The surface this binder covers lies on a YppE family protein from Cytobacillus. It is built from helices and their neighbouring loops, with aromatic and aliphatic side chains set among charged ones.

The target sequence is: MSKYKELYDLSIYLLECNDKSLRQLESIKNEEGYEPDFFHAVKPFADKVHEALKEWKKLSLEWIKEQHPKYIYQMQIDTAYENIELVTVQSFYQDTRIKKFKDMHQSIQYLLQSIIEQINERNGAQL

We start from this 70-residue minibinder: NEIERLIKEFGFSEEEWRSGLRAIADEMDDDDSDDSDALRILRKLFPGYEDSAVVYAHFFANRAYKKANQ

Here is the predicted structure of the unmutated complex.
């Protein structure tokens, strides 16, 4: 329906992945005997997120160029791209520094929610 | 070993891996540096690789560096 429906859907998906990553890290912090399985747990999840993330970045930059959303700039998209890559992998490791991780998680969440909200505002109820 | 298997899986040569470890070590000695800065450095060093492969290499190199310095 909307030209930006795919961007909207990907932003929702990445927001869910970001929440899952925080819950994953919090869960394993208290788990005795936890050992990450890179090839069977980490990589499969991170590859799925990365595939969505590539398309999300392309569409986000097109959206910014075409619609000039308020207070959303290319630098924030580039930063979120890197932060999502990092938190997705870091969430599987107990030695991750929780404060820095939560700072990245919060920044990602804020940006994705802002994109979702502005797409809804500009297209009315037709998303 | 496990790291050598990972390097082959992601397509890095031993020389590329050594360069990446050195770049991370230099960056992690800077109090103002973070994982994003190290990742940007590695992407500039290895521009022919997919972003996901560079992220995985960064992650393992950073863990190897931290383990060696504990």
């Amino acid at each position: 329906m909307s030209k930006y429906k795919e961007l909207y859907d990907l932003s929702i998906y990445l927001l869910e992945c970001n929440d899952k990553s925080l819950r994953q890290l919090e869960s394993i912090k208290n788990e005795e005997g936890y050992e990450p399985d890179f090839f069977h747990a980490v990589k499969p999840f991170a590859d799925k997120v990365h595939e969505a993330l590539k398309e999300w970045k392309k569409l986000s930059l097109e959206w910014i160029k075409e619609q000039h959303p308020k207070y959303i700039y290319q630098m924030q998209i580039d930063t979120a791209y890197e932060n999502i890559e990092l938190v997705t992998v870091q969430s599987f490791y107990q030695d991750t520094r929780i404060k820095k991780f939560k700072d990245m998680h919060q920044s990602i969440q804020y940006l994705l929610q802002s994109i979702i909200e502005q797409i809804n505002e500009r297209n009315g109820a037709q998303l | 070993n496990e790291i050598e298997r990972l390097i082959k899986e992601f397509g890095f040569s031993e020389e590329e891996w050594r360069s990446g470890l050195r770049a991370i070590a230099d960056e992690m000695d800077d109090d103002d540096s973070d994982d994003s800065d190290a990742l940007r450095i590695l992407r500039k060093l290895f521009p022919g690789y997919e972003d996901s492969a560079v992220v995985y290499a960064h992650f393992f190199a950073n863990r190897a560096y931290k383990k060696a310095n504990q």

All structures here are computed, as is every judgment of whether a change helps, harms or preserves binding; nothing is measured. Each design alters the binder's parent sequence, meaning the best one so far.

We begin with L6→I, F10→R and D51→E. Binder L6 rests on target F38, F10 lies against target K43, and D51 hydrogen-bonds to target Y81 near E85. Compared with the parent sequence, the trio is predicted to reduce affinity sharply. No reliable bound arrangement emerges. Arginine may be repelled by K43, but the three effects cannot be separated.

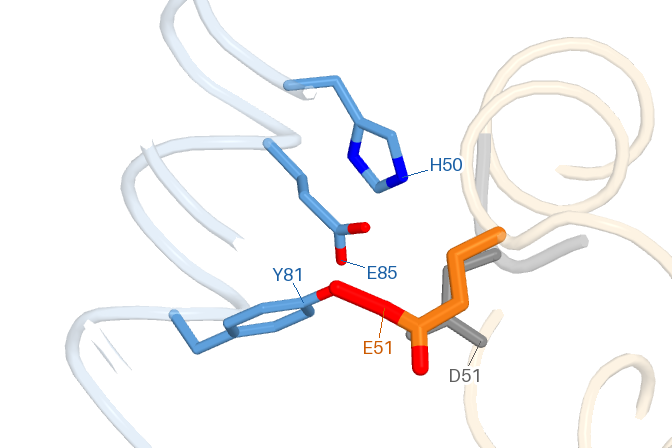
D51→E beside target H50, Y81 and E85, with the old side chain gray, the new one orange and target residues blue. Each close-up shows one of several predicted models, with close polar atoms joined by dashes; the text follows the consensus of the predictions, so the two can differ.

Next come Y56→D and R63→Q. Binder Y56 packs against target F38, K43, A46 and V89 and hydrogen-bonds to D47, while R63 lies on target Y93 and pairs with D95. Here is the prediction: binding is far down. The binder's placement becomes uncertain. Aspartate plausibly fails to fill the ring's space and brings negative charge toward target D47.

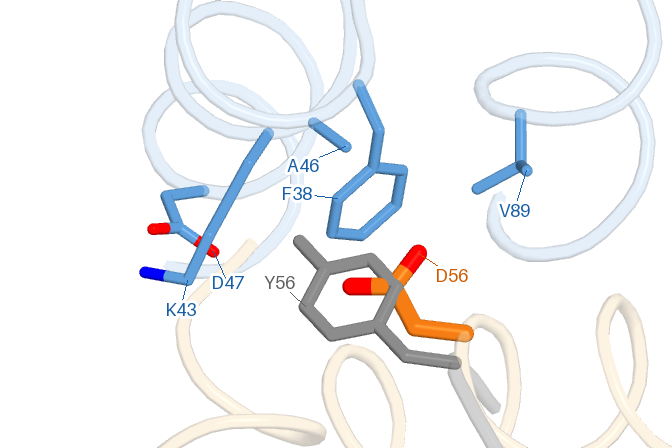
Y56→D laid onto the earlier pose, with target F38, K43, A46, D47 and V89.

V54→A shortens a helix 4 residue with no lasting target contact. Owing to this change, the modelled complex weakens and loses its defined arrangement. Contacts offer no explanation; valine may support the binder's own fold.

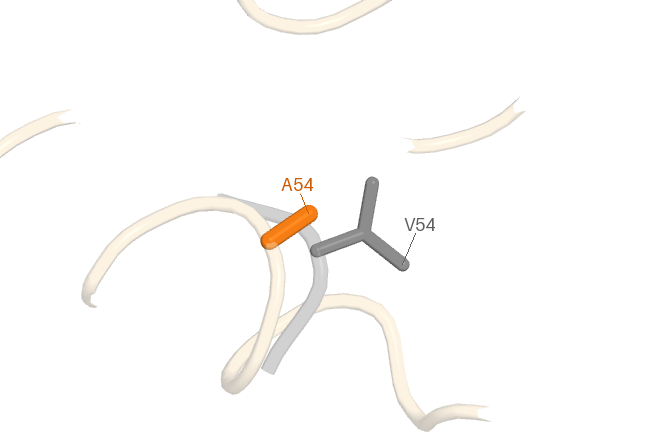
V54→A, with no target residue close enough to draw.

Now take D35→L, L39→N and D51→E. Binder D35 touches target L86 and hydrogen-bonds to Q90, L39 grazes target E85, and D51 bonds to target Y81. Together they are predicted to reduce affinity, leaving no dependable model of the complex. Leucine cannot keep the bond to Q90, which is one possible cause.

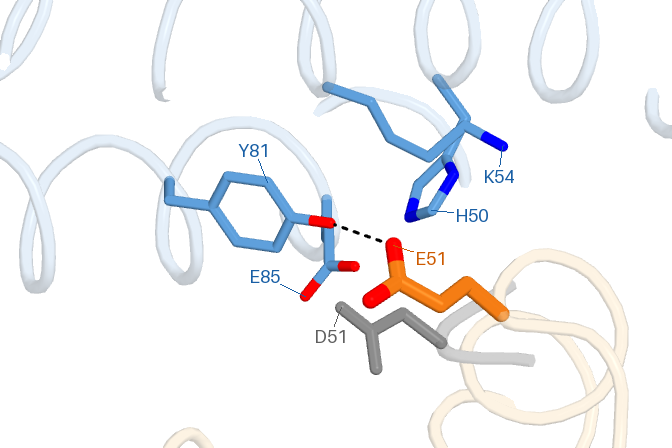
D51→E with target H50, K54, Y81 and E85.

F60→L replaces a ring that packs against target F38. The computed verdict is that binding is far down, with no clear docking position. Leucine probably cannot reproduce the broad contact between two aromatic rings.

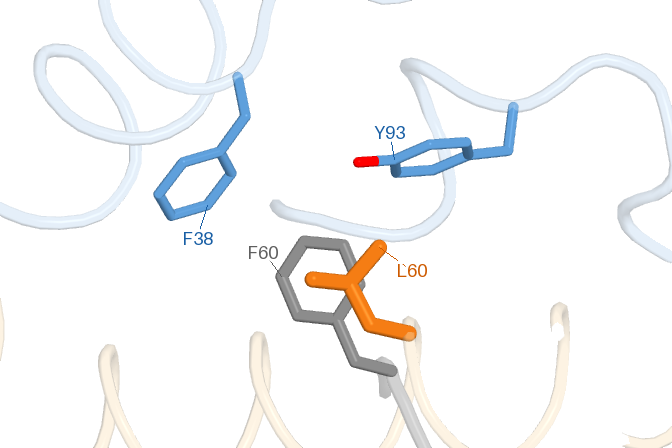
F60→L with target F38 and Y93.

F10→S and R40→H alter the ring against target K43 and the arginine paired with target E82. With both, the modelled complex weakens greatly and its geometry is unresolved. Serine offers little packing and histidine is short and mostly neutral, so either could be responsible.

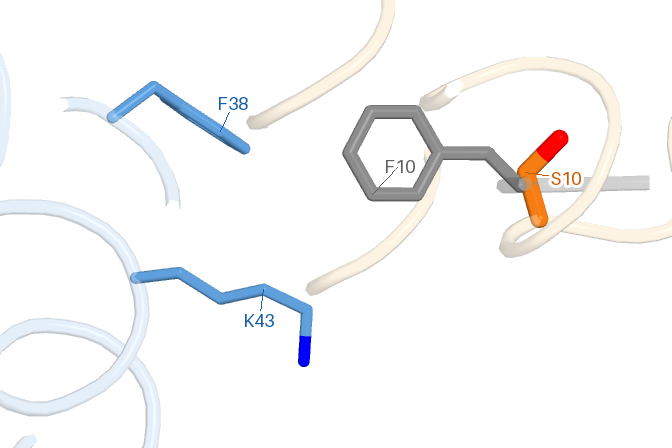
F10→S with target F38 and K43.

F60→W puts a larger ring at the contact with target F38. It is predicted to reduce affinity sharply, again without a trustworthy placement. Since leucine also fares badly, this position seems to need phenylalanine's particular size and shape.

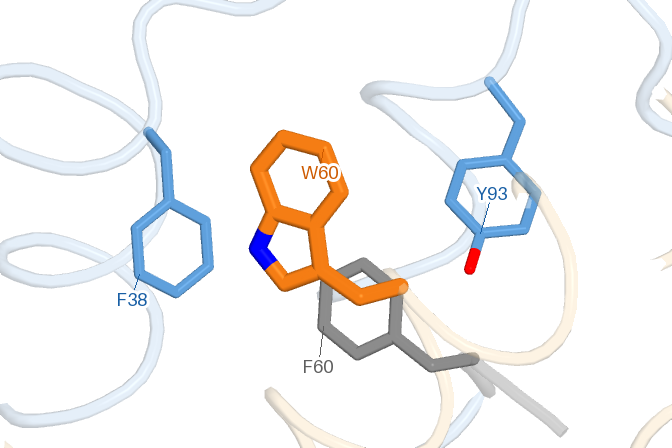
F60→W with target F38 and Y93.

F10→W and L39→F enlarge the residues that lie on target K43 and brush target E85, respectively. The prediction is that binding is down. The binder finds no definite seat, perhaps because added bulk crowds the interface or its own core.

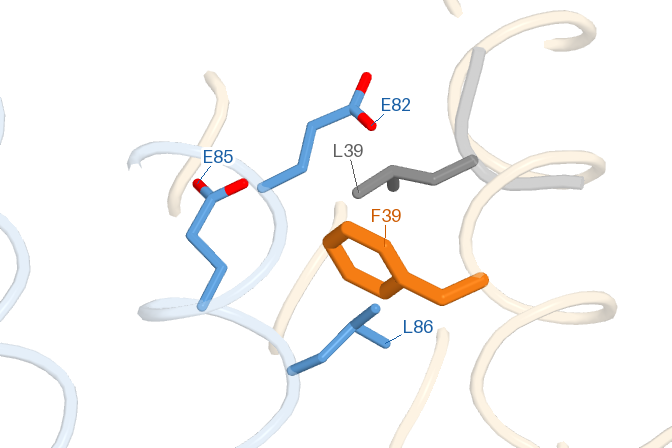
L39→F with target E82, E85 and L86.

Consider S52→F with F60→L, where the serine touches target H50 and the phenylalanine target F38. Owing to the pair, the modelled complex weakens, and its arrangement stays doubtful. The loss is milder than with F60→L alone, but without a reliable structure we cannot say what the new ring does.

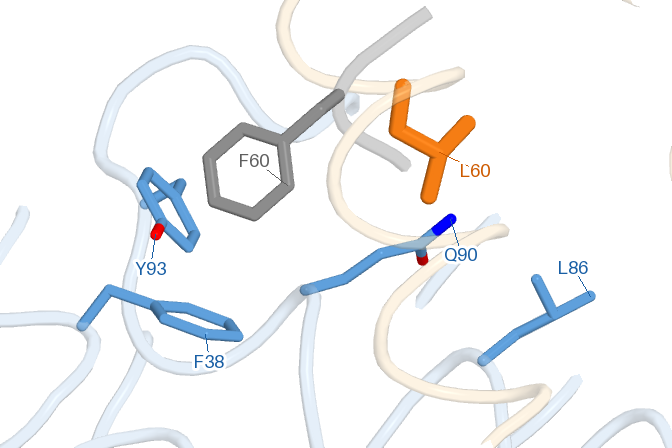
F60→L laid onto the earlier pose, with target F38, L86, Q90 and Y93.

E9→K and H58→Y change residues that only skim target F39 and L86, respectively. Compared with the parent sequence, they are predicted to enhance affinity, and both are carried forward. K9 now packs on target F39, while Y58 makes no consistent contact. Binder F10 moves from target K43 to F39, and binder D34 gains a salt bridge to target K100. Lysine's long hydrocarbon stem may suit the F39 ring, though the credit belongs to the pair.

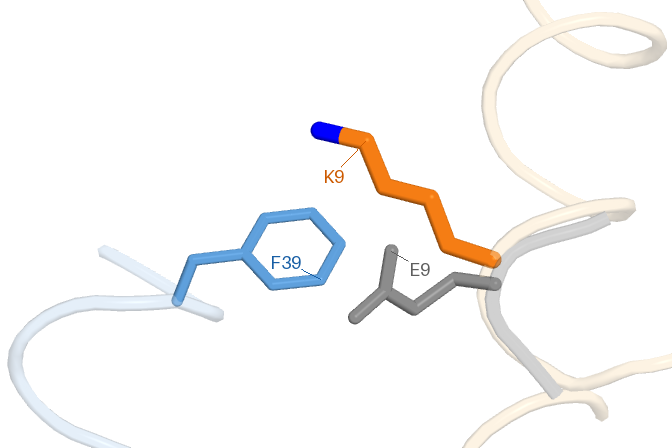
E9→K with target F39.

S36→D and L39→E replace two helix 3 residues that lightly touch target L86. The computed call is that binding is far down, and the binder's position cannot be pinned down. Two new negative charges probably sit poorly beside a leucine and the nearby acids, target E82 and E85.

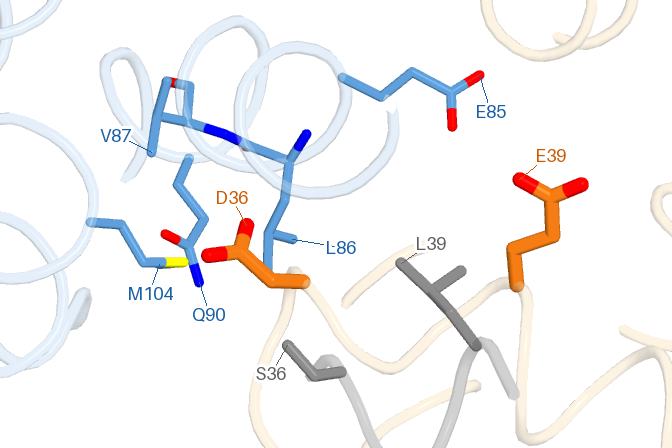
S36→D and L39→E laid onto the earlier pose, with target E85, L86, V87, Q90 and M104.

Next are L6→F and R63→Q. In the current parent, L6 has no lasting target contact, and R63 still engages target Y93 and D95. With these changes the modelled complex strengthens, and both stay. The binder shifts, with F6 packing on target F38 and binder E2 hydrogen-bonding to that residue's backbone. Q63 only brushes target P36 and Y93; its salt bridge goes, as do that of binder D34 and the packing of F10. New aromatic contact plausibly outweighs these losses. The result also points to Y56→D as the likelier culprit in the earlier design containing R63→Q.

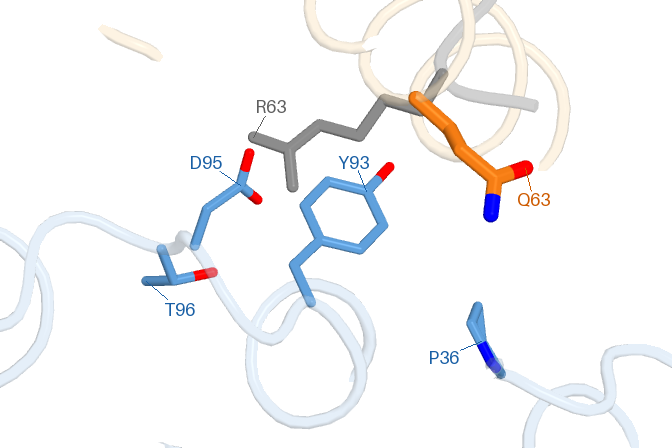
R63→Q with target P36, Y93, D95 and T96.

S36→R lengthens a serine that just reaches target E82, N83 and L86. It is predicted to enhance affinity and joins the parent sequence. R36 lies along target E82 and L86 and hydrogen-bonds to N83, although binder R40 loses its packing against E82. A long, positive side chain seems to suit this acidic patch, consistent with the poor showing of the design that put aspartate here.

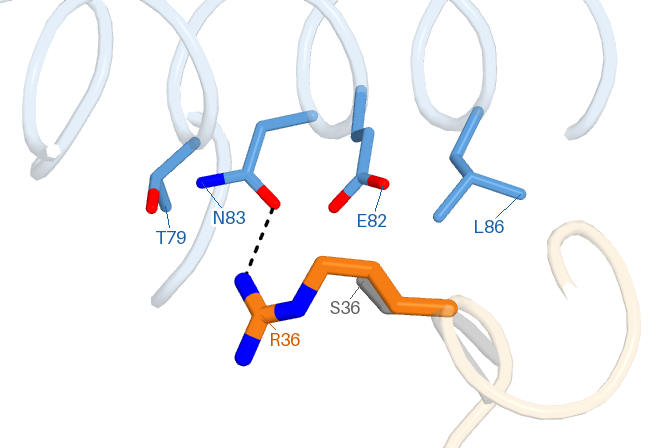
S36→R with target T79, E82, N83 and L86.

Now consider E2→Q, Y58→R and N62→Q. Binder E2 touches target F38 and F39 and bonds to the F38 backbone, but sits near the like charge of D37. Y58 by now rests on target L86 and V89 and bonds to Q90, and N62 touches target Y93. Here is the prediction: binding is about flat, so the parent sequence stands. Q2 bonds to the backbone of target P36 and F38, R58 only grazes L86, and Q62 has no consistent contact. Relief of the charge repulsion may offset the lost packing.

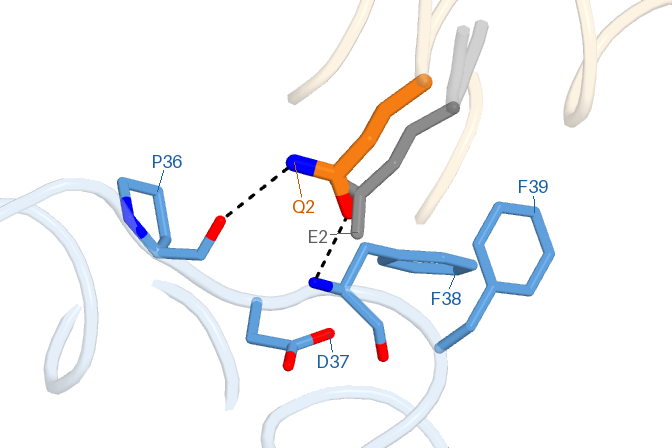
E2→Q with target P36, D37, F38 and F39.

L45→K, Q63→M and Y65→K come together. Only Q63 reaches the target, brushing P36 and Y93. Owing to the three, the modelled complex strengthens, and all are kept. M63 packs against P36 and Y93, while neither lysine makes lasting contact. Methionine's flexible, nonpolar chain plausibly fits these rings better than an amide does, but the lysines may also contribute through the binder's fold or overall charge.

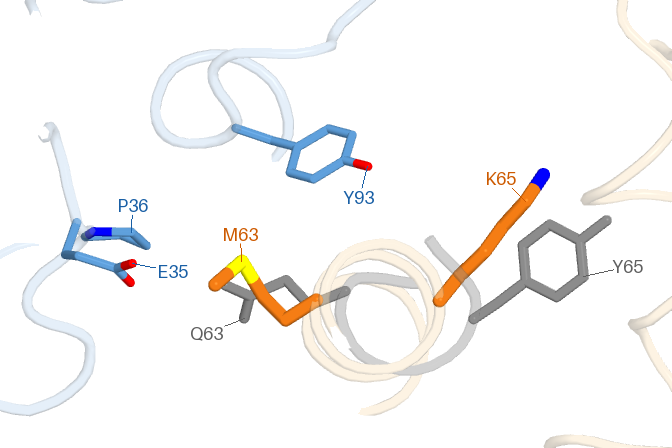
Q63→M and Y65→K with target E35, P36 and Y93.

D51→A and A61→R alter the aspartate bonded to target Y81 and an alanine with no regular target contact. The pair is predicted to reduce affinity sharply. A51 only skims target H50 and E85, and R61 forms a salt bridge with target D95. The binder shifts and E2 loses its hold on target F38, so the new bridge may come at the expense of the wider fit.

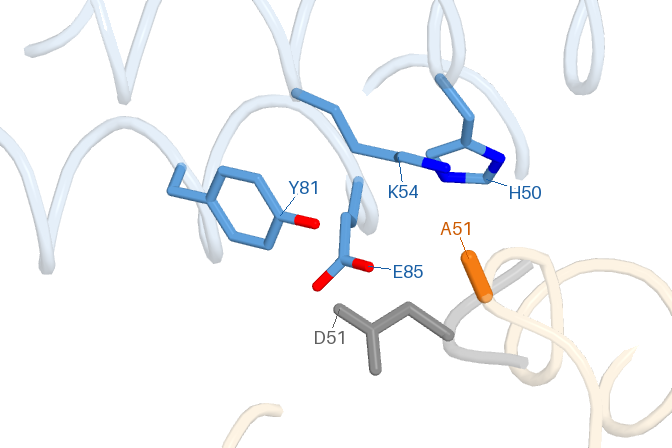
D51→A with target H50, K54, Y81 and E85.

A61→R alone replaces that same alanine and leaves D51 in place. The computed verdict is that binding is far down. R61 again pairs with target D95, the binder again shifts, and E2 again leaves target F38. The arginine is therefore enough to cause a large predicted loss, apparently by favoring a poorer arrangement, and the cost of D51→A remains unknown.

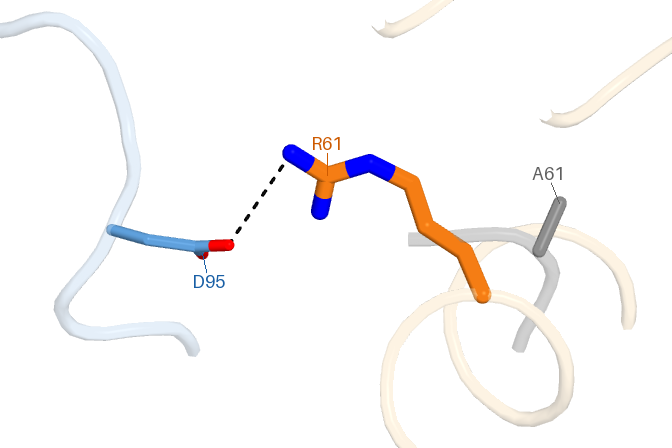
A61→R with target D95.

V54→A and V55→A trim neighbouring valines. V54 has no lasting target contact, whereas V55 packs against target E85 and V89. With both changes the modelled complex weakens greatly and has no reliable geometry. V54→A alone was unfavorable in an earlier parent, and shortening V55 probably adds a gap at the interface.

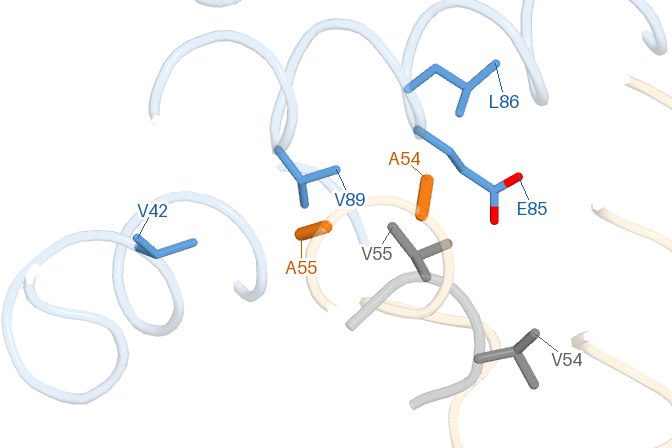
V55→A and V54→A laid onto the earlier pose, with target V42, E85, L86 and V89.

The best design overall carries L6→F, E9→K, S36→R, L45→K, H58→Y, R63→M and Y65→K. It is predicted to bind far better than the starting design, with a confidently modelled interface.

Its sequence is: NEIERFIKKFGFSEEEWRSGLRAIADEMDDDDSDDRDALRILRKKFPGYEDSAVVYAYFFANMAKKKANQ

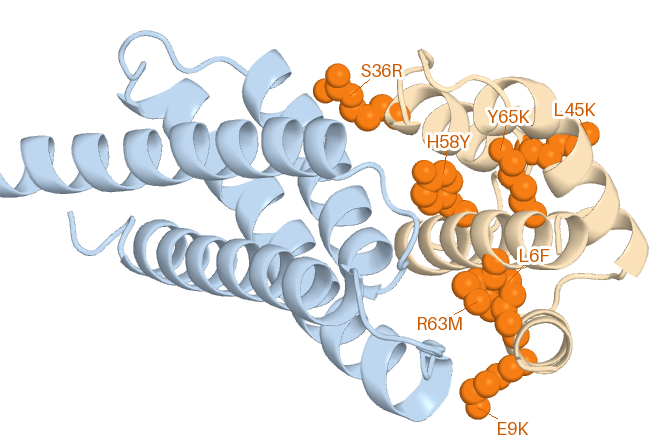
The final complex, with the target pale blue, the binder pale orange and side chains that differ from the start as orange spheres.

What does this target want? The predictions favor aromatic side chains around target F38, supplied by binder F6, Y56, F59 and F60, with phenylalanine preferred over leucine or tryptophan at position 60. They favor nonpolar packing nearby, with binder V55 on target V89 and M63 on target P36 and Y93, and a long side chain such as binder K9 on target F39. Along the acidic stretch at target E82 and E85, they favor arginines at binder positions 36, 40 and 43. Binder D35 and Y58 supply hydrogen bonds to target Q90, and D51 one to target Y81, though none was tested alone.

The predictions disfavor adding acids at binder positions 36 and 39 together, giving up the ring at 56, and trimming the valines at 54 and 55. They also disfavor arginine at 61, where a new salt bridge comes with a displaced binder.